Binding a helix of a thioredoxin-like fold

How do you hold on to a helix whose exposed hydrophobic side chains sit right beside charged ones? A binder has to cover the hydrocarbon without stranding a charge away from water. That is the problem posed by the thioredoxin-like fold domain-containing protein of Candidatus Hakubella thermalkaliphila. Nobody has measured binding here; every structure and outcome comes from a model's predictions.

The target sequence: MVVKVFWQERCPNCPQAKALGERLEEEGLQVEYWDVRMVSGLTEAILHDVMSTPSVVLVDENEQELAAWRSTTPSYHEVRKLLVD

The starting 93-residue minibinder: SEEEMEEILEEVREQLEENGGLSAYRILAEAEIPKVFTSRKELREVIERILEIIEDFAEENGLPDTPIELPLKARGKKYLVVRYNGEYFLMRA

Predicted starting complex, target first:
Amino acid sequence: MVVKVFWQERCPNCPQAKALGERLEEEGLQVEYWDVRMVSGLTEAILHDVMSTPSVVLVDENEQELAAWRSTTPSYHEVRKLLVD
Amino acid sequence: SEEEMEEILEEVREQLEENGGLSAYRILAEAEIPKVFTSRKELREVIERILEIIEDFAEENGLPDTPIELPLKARGKKYLVVRYNGEYFLMRA
């Protein structure tokens, strides 16, 4: 299970998404950070149909999308609920 | 396949060469990724290589201020990718 955080420079709400990612990492979750102004980050955004920042996408081990929060940052609680079977 | 990927990449290169004259106001190169690319890894690779071709073209030709526009069809969806001032923008086409 991987949490993908899509961000960019000059994005007022992106620090919130990065902070969420850091908190989840501290708890042992795998988190990836993707700068959508770069080739690799834009590629990842296209793969997940991410059109804006911040966006957060949760994928399983096969990169199948389990949840997506587009143009917003979920609360820590929202993410944790999905980690419980 | 690698052969199909190289055909896509070469077509992008050809369009950039044809459309990228020194007097160009903006440069257009389009791509469509066939639905047969079902592997996530292959799809990521071809998208990334298309964007790298655009980046390399802009750098090699000294075009920091000339927009390069890429209409891109991938995963059954249409995007417009624009490179301008060394940054990329993604829009729904």

The target's helix presents V39, L42, T43, I46 and L47, with acidic E44 among them and D49 and M51 in the following loop. Our binder meets it with its second helix and a sheet. We compare each candidate with the reference, the best design so far.

We begin with I47K and L51V in the binder's helix, and predicted binding is much weaker. The model cannot place this candidate with confidence. In the reference, I47 rests on the target's T43 and I46, and L51 covers V39 and L42. Lysine brings charge to a largely nonpolar patch and valine has less reach, so either could be responsible.

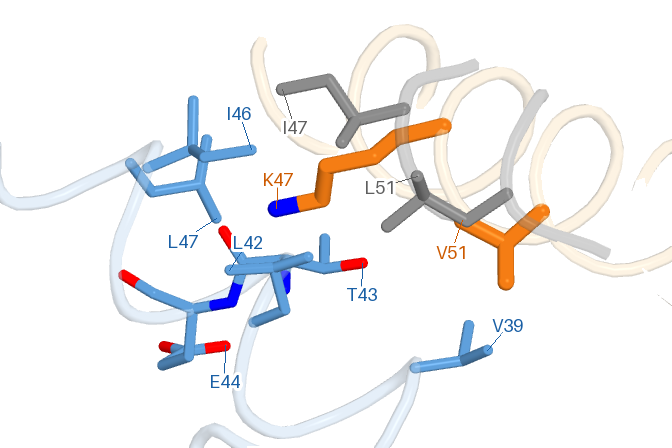
I47K and L51V, laid onto the earlier pose near target V39, L42, T43 and I46, with old side chains gray, new ones orange and target residues blue. Each close-up shows one of several predicted models, with close polar atoms joined by dashes; only those that persist from model to model count as bonds in the text.

Next come E48H and E52Q, and this candidate is more likely to bind, by the model. H48 lies against the target's T43 as the glutamate did, and position 52 still only grazes V39. Elsewhere, the binder's Y88 gains a backbone-to-backbone hydrogen bond with target R37 and contact with M38. Shedding negative charge near a helix that carries E44 may help, though we cannot separate the swaps. We keep both, and this becomes the reference.

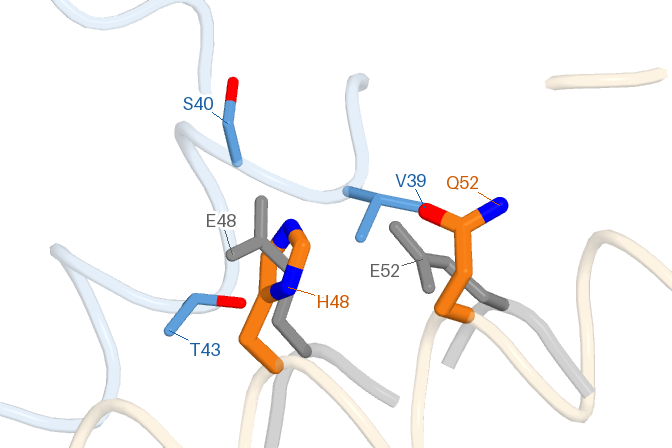
E48H and E52Q beside target V39, S40 and T43.

With L72V and F89M, both in the sheet, predicted binding is far weaker, and no reliable pose emerges. L72 only brushes the target's I46, while F89 lies against R37. Such modest contacts hardly explain the result; perhaps the swaps disturb the binder's own packing.

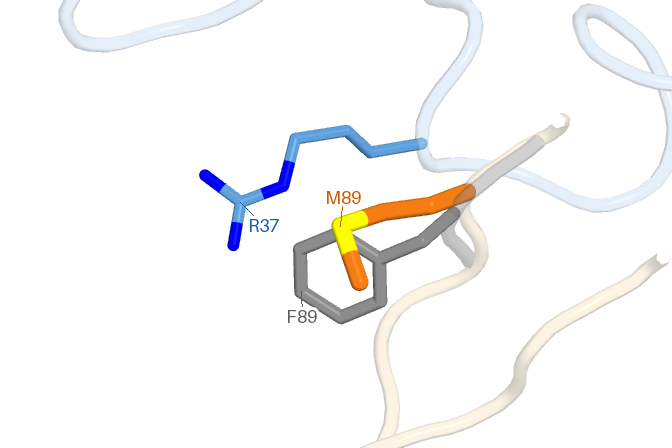
F89M near target R37.

Q52D with L72R makes the binder much less likely to bind, by the model, which finds no convincing placement. Both original residues are peripheral, but the swaps put charges near the target's hydrophobic V39 and I46, where losing water could be costly.

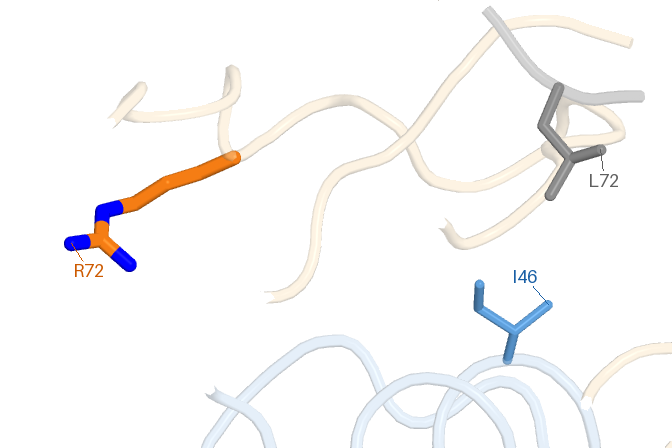
L72R, laid onto the earlier pose near target I46.

Now take R40Y and R44Y in the binder's helix: predicted binding weakens sharply. In the reference, R40 hydrogen-bonds to the backbone of target L47 and E63. R44 lies over L47 and forms salt bridges with E44 and E63, despite the target's positive K4 nearby. With tyrosines the pose shifts. Y40 hydrogen-bonds to E44 and touches L47, and Y44 moves against T43. Neutral rings cannot form salt bridges, a plausible reason for the loss.

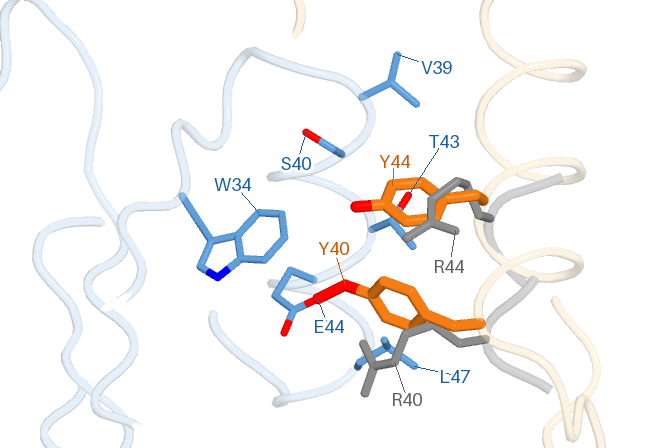
R44Y and R40Y near target T43, E44 and L47, with the old binder laid onto the new pose.

The swaps Y79F and L90I also give much weaker predicted binding. Both sheet positions keep their hydrophobic partners, the target's I46 and M51, plus L42 for position 90. But phenylalanine lacks the hydroxyl that bonds Y79 to target D49. Farther off, the binder's R40 loses its bond to the L47 backbone and Y88 loosens from R37 and M38, although E87 gains a salt bridge to R37. The missing hydroxyl or isoleucine's different branching may unsettle the fit.

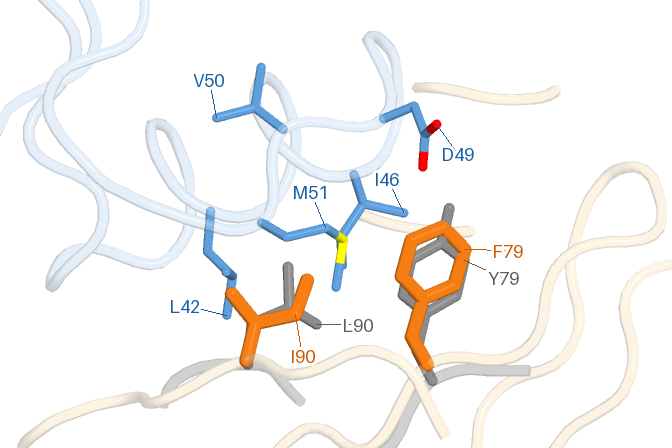
L90I and Y79F against target L42, I46, D49 and M51.

A candidate carrying R44I and L90V is far less likely to bind, by the model, and its position is uncertain. Isoleucine cannot pair with the target's E44 and E63, and valine probably falls short of filling the space among L42, I46 and M51.

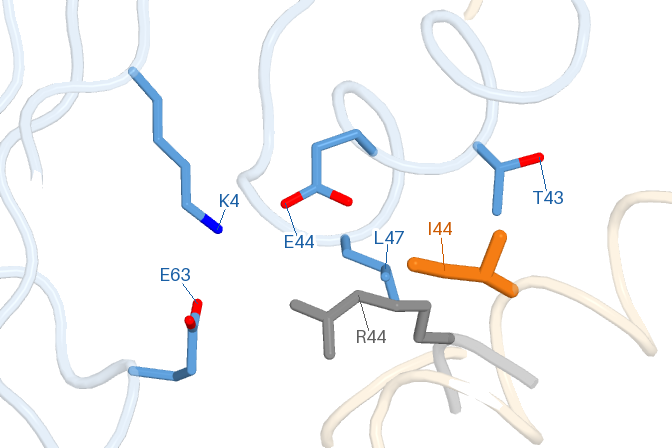
R44I among target K4, E44, L47 and E63.

What about R44Q with K77Y? Predicted binding is much weaker, with no dependable pose. Glutamine stays polar but gives up the charge facing the target's E44 and E63, and tyrosine removes the lysine that pairs with D49. Losing positive charge at both acidic spots may be the cost.

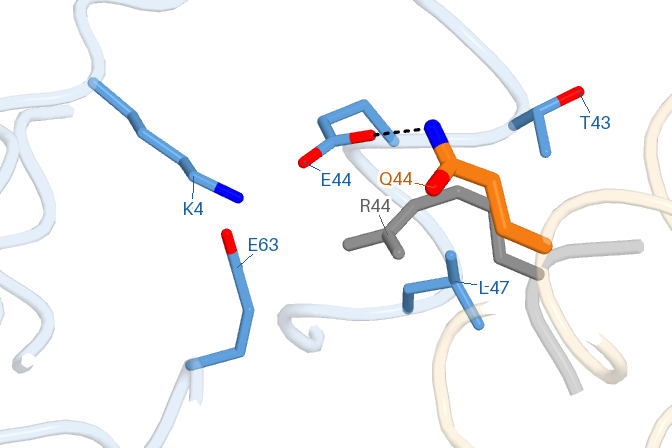
R44Q near target E44, L47 and E63.

For L51I and R92I, predicted binding again falls steeply, and the model settles on no arrangement. The binder's L51 fits against target V39, L42 and T43, where an isomer need not fit equally well. R92, in the sheet, pairs with D49 while leaning on M51, and isoleucine could supply only the nonpolar part of that job.

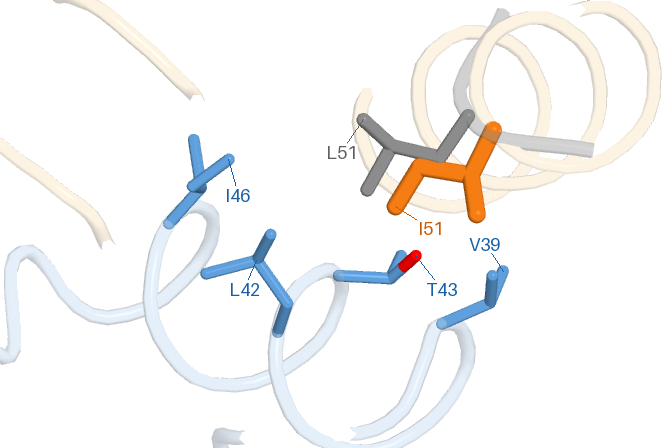
L51I, laid onto the earlier pose near target V39, L42, T43 and I46.

R44L together with L90F leaves the design much less likely to bind, by the model, without a trustworthy pose. Leucine might still cover the target's L47 but offers its acids nothing. Phenylalanine may crowd L42, I46 and M51, where the binder's leucine sits.

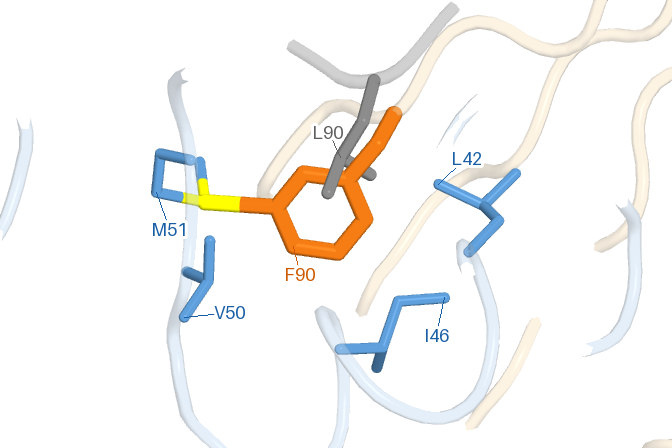
L90F among target L42, I46, V50 and M51.

Then we have Y79H and F89Y, and predicted binding is far weaker. Y89 stays against the target's R37. H79 keeps M51 but leaves I46 and D49, hydrogen-bonding to the V50 backbone instead. The binder's L72 now reaches I46, but K77 lets go of D49 and Y88 loses a bond to the R37 backbone. Histidine seems too short to span what tyrosine spans, though it is not tested alone.

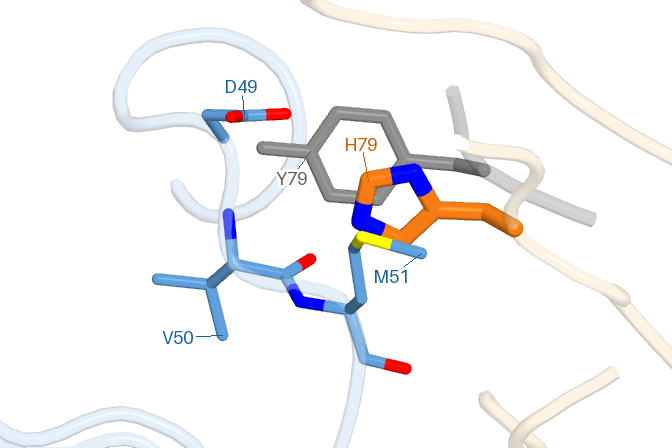
Y79H near target D49, V50 and M51, with the old binder laid onto the new pose.

Pair F89M with R92M, and the candidate is much less likely to bind, by the model. M92 still touches the target's M51 but cannot form the salt bridge to D49. M89 drifts off R37, which pairs with the binder's E87, and Y88 loses a bond to R37's backbone and its contact with M38. The lost charge at 92 is a reasonable suspect, but the other swap may contribute.

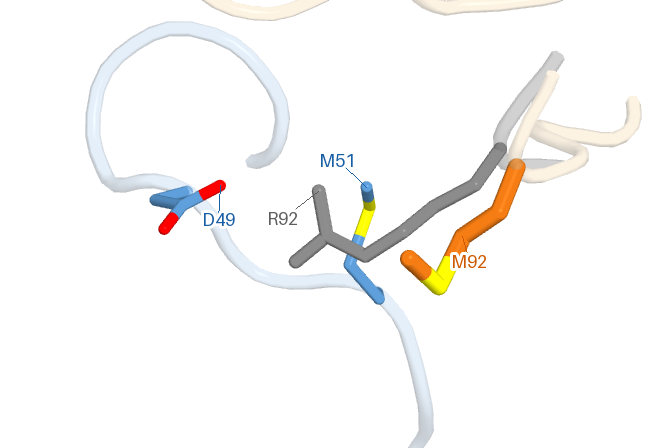
R92M beside target D49 and M51.

With R75Q and Y88F, predicted binding is stronger. In a binder loop, R75 hydrogen-bonds to the backbone of target L47; Q75 reaches the backbone of both I46 and L47. F88 stays on R37, V39 and L42, though the hydrogen bonds to R37 and the M38 contact go. The binder's H48 gains V39, while R40 loses its bond to E63 and K77 its salt bridge to D49, so those links appear dispensable. Glutamine may suit the helix end, or a less polar ring the hydrophobic patch. Both swaps enter the new reference.

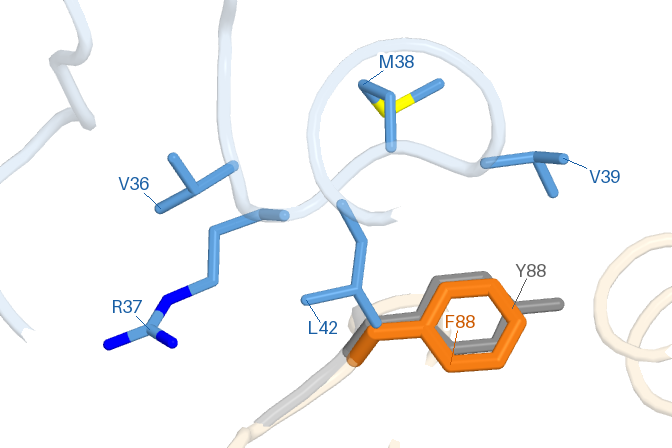
Y88F against target R37, M38, V39 and L42.

From there, I47V and L51R make predicted binding much weaker, and the model cannot seat the binder reliably. Valine trims the side chain covering the target's T43 and I46, while arginine brings charge to V39 and L42. Poorer hydrophobic packing is the likely explanation.

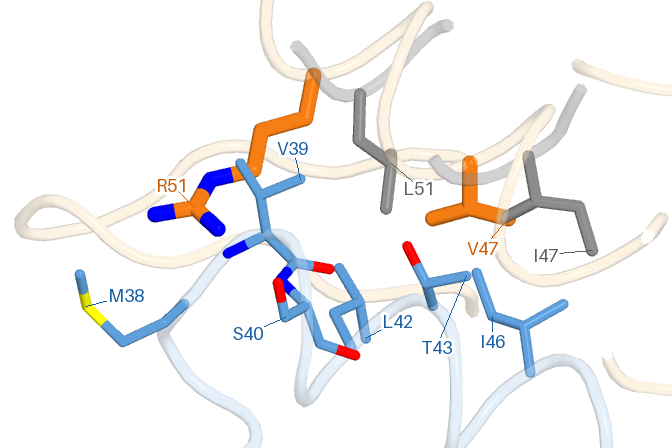
L51R and I47V, laid onto the earlier pose near target V39, L42, T43 and I46.

L43I with F89S leaves predicted binding about unchanged. The binder's I43 touches target L47 just as leucine does, and position 89 has no lasting target contact before or after, which may explain the tolerance. R40 trades its backbone partner from L47 to E63, and L72 meets I46. The reference stays.

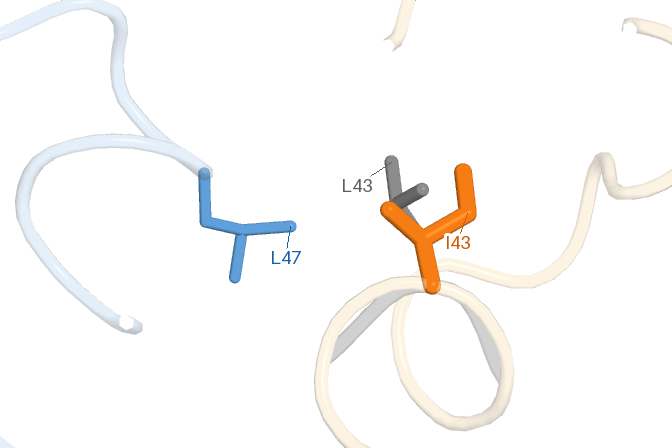
L43I beside target L47.

After H48R and V81I, the candidate is about as likely to bind, by the model. R48 keeps the target's T43 but gives up histidine's contacts with V39 and S40. The larger I81 now rests on I46, as does L72, and the binder's L51 reaches T43. Gains and losses may cancel, and we keep neither swap.

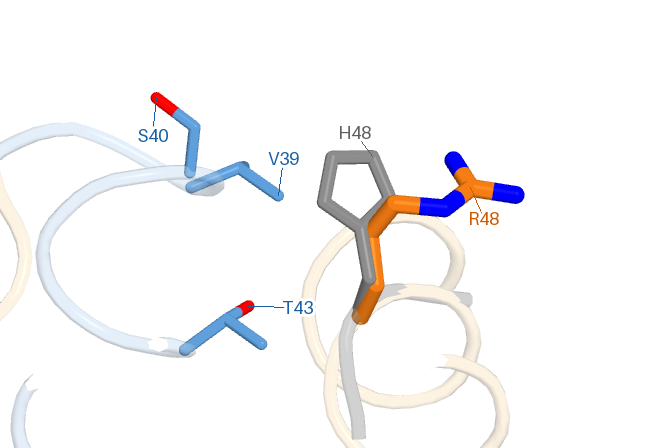
H48R near target V39, S40 and T43.

F88A with R92E gives far weaker predicted binding and no credible pose. Alanine removes the ring covering the target's R37, V39 and L42, and glutamate turns the attraction to D49 into an expected repulsion. Either might suffice.

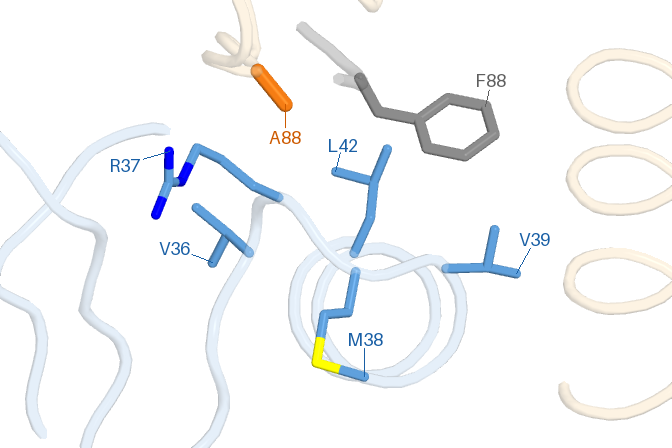
F88A near target R37, V39 and L42.

With L43D and R44N, the design is much less likely to bind, by the model, which leaves its placement unresolved. Both original residues lie against the target's L47. The short polar replacements probably cover it poorly, and asparagine forfeits the salt bridges to E44 and E63.

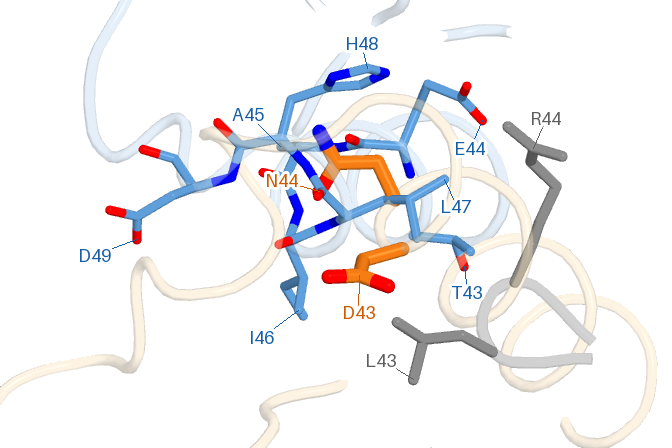
R44N and L43D, laid onto the earlier pose near target E44 and L47.

The best design overall therefore carries E48H, E52Q, R75Q and Y88F. Its interface is modelled with confidence, and its predicted binding is much stronger than the start's.

Its sequence: SEEEMEEILEEVREQLEENGGLSAYRILAEAEIPKVFTSRKELREVIHRILQIIEDFAEENGLPDTPIELPLKAQGKKYLVVRYNGEFFLMRA

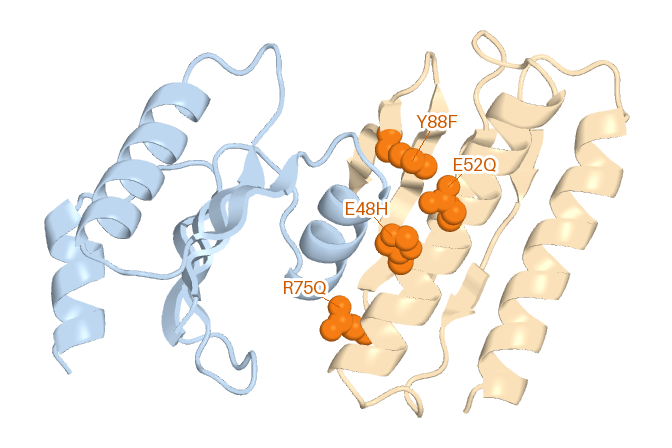
The final complex, with the target pale blue, the binder pale orange and side chains changed from the start as orange spheres.

So what does this target want? Since the swaps come in pairs, each position's role is an inference. The predictions favor well-fitted hydrophobic side chains over the target's helix: binder I47, L51, F88 and L90, with leucine or isoleucine at 43. Around them, they favor R44 facing target E44 and E63, R92 facing D49, and Y79 joining nonpolar packing to a hydrogen bond with D49. Glutamine at 75 suits the exposed backbone of target I46 and L47, and the best design has no acid at 48 or 52. The predictions argue against putting charge on the hydrophobic patch, shrinking or reshaping the side chains at its center, and removing the arginines that meet the target's acids.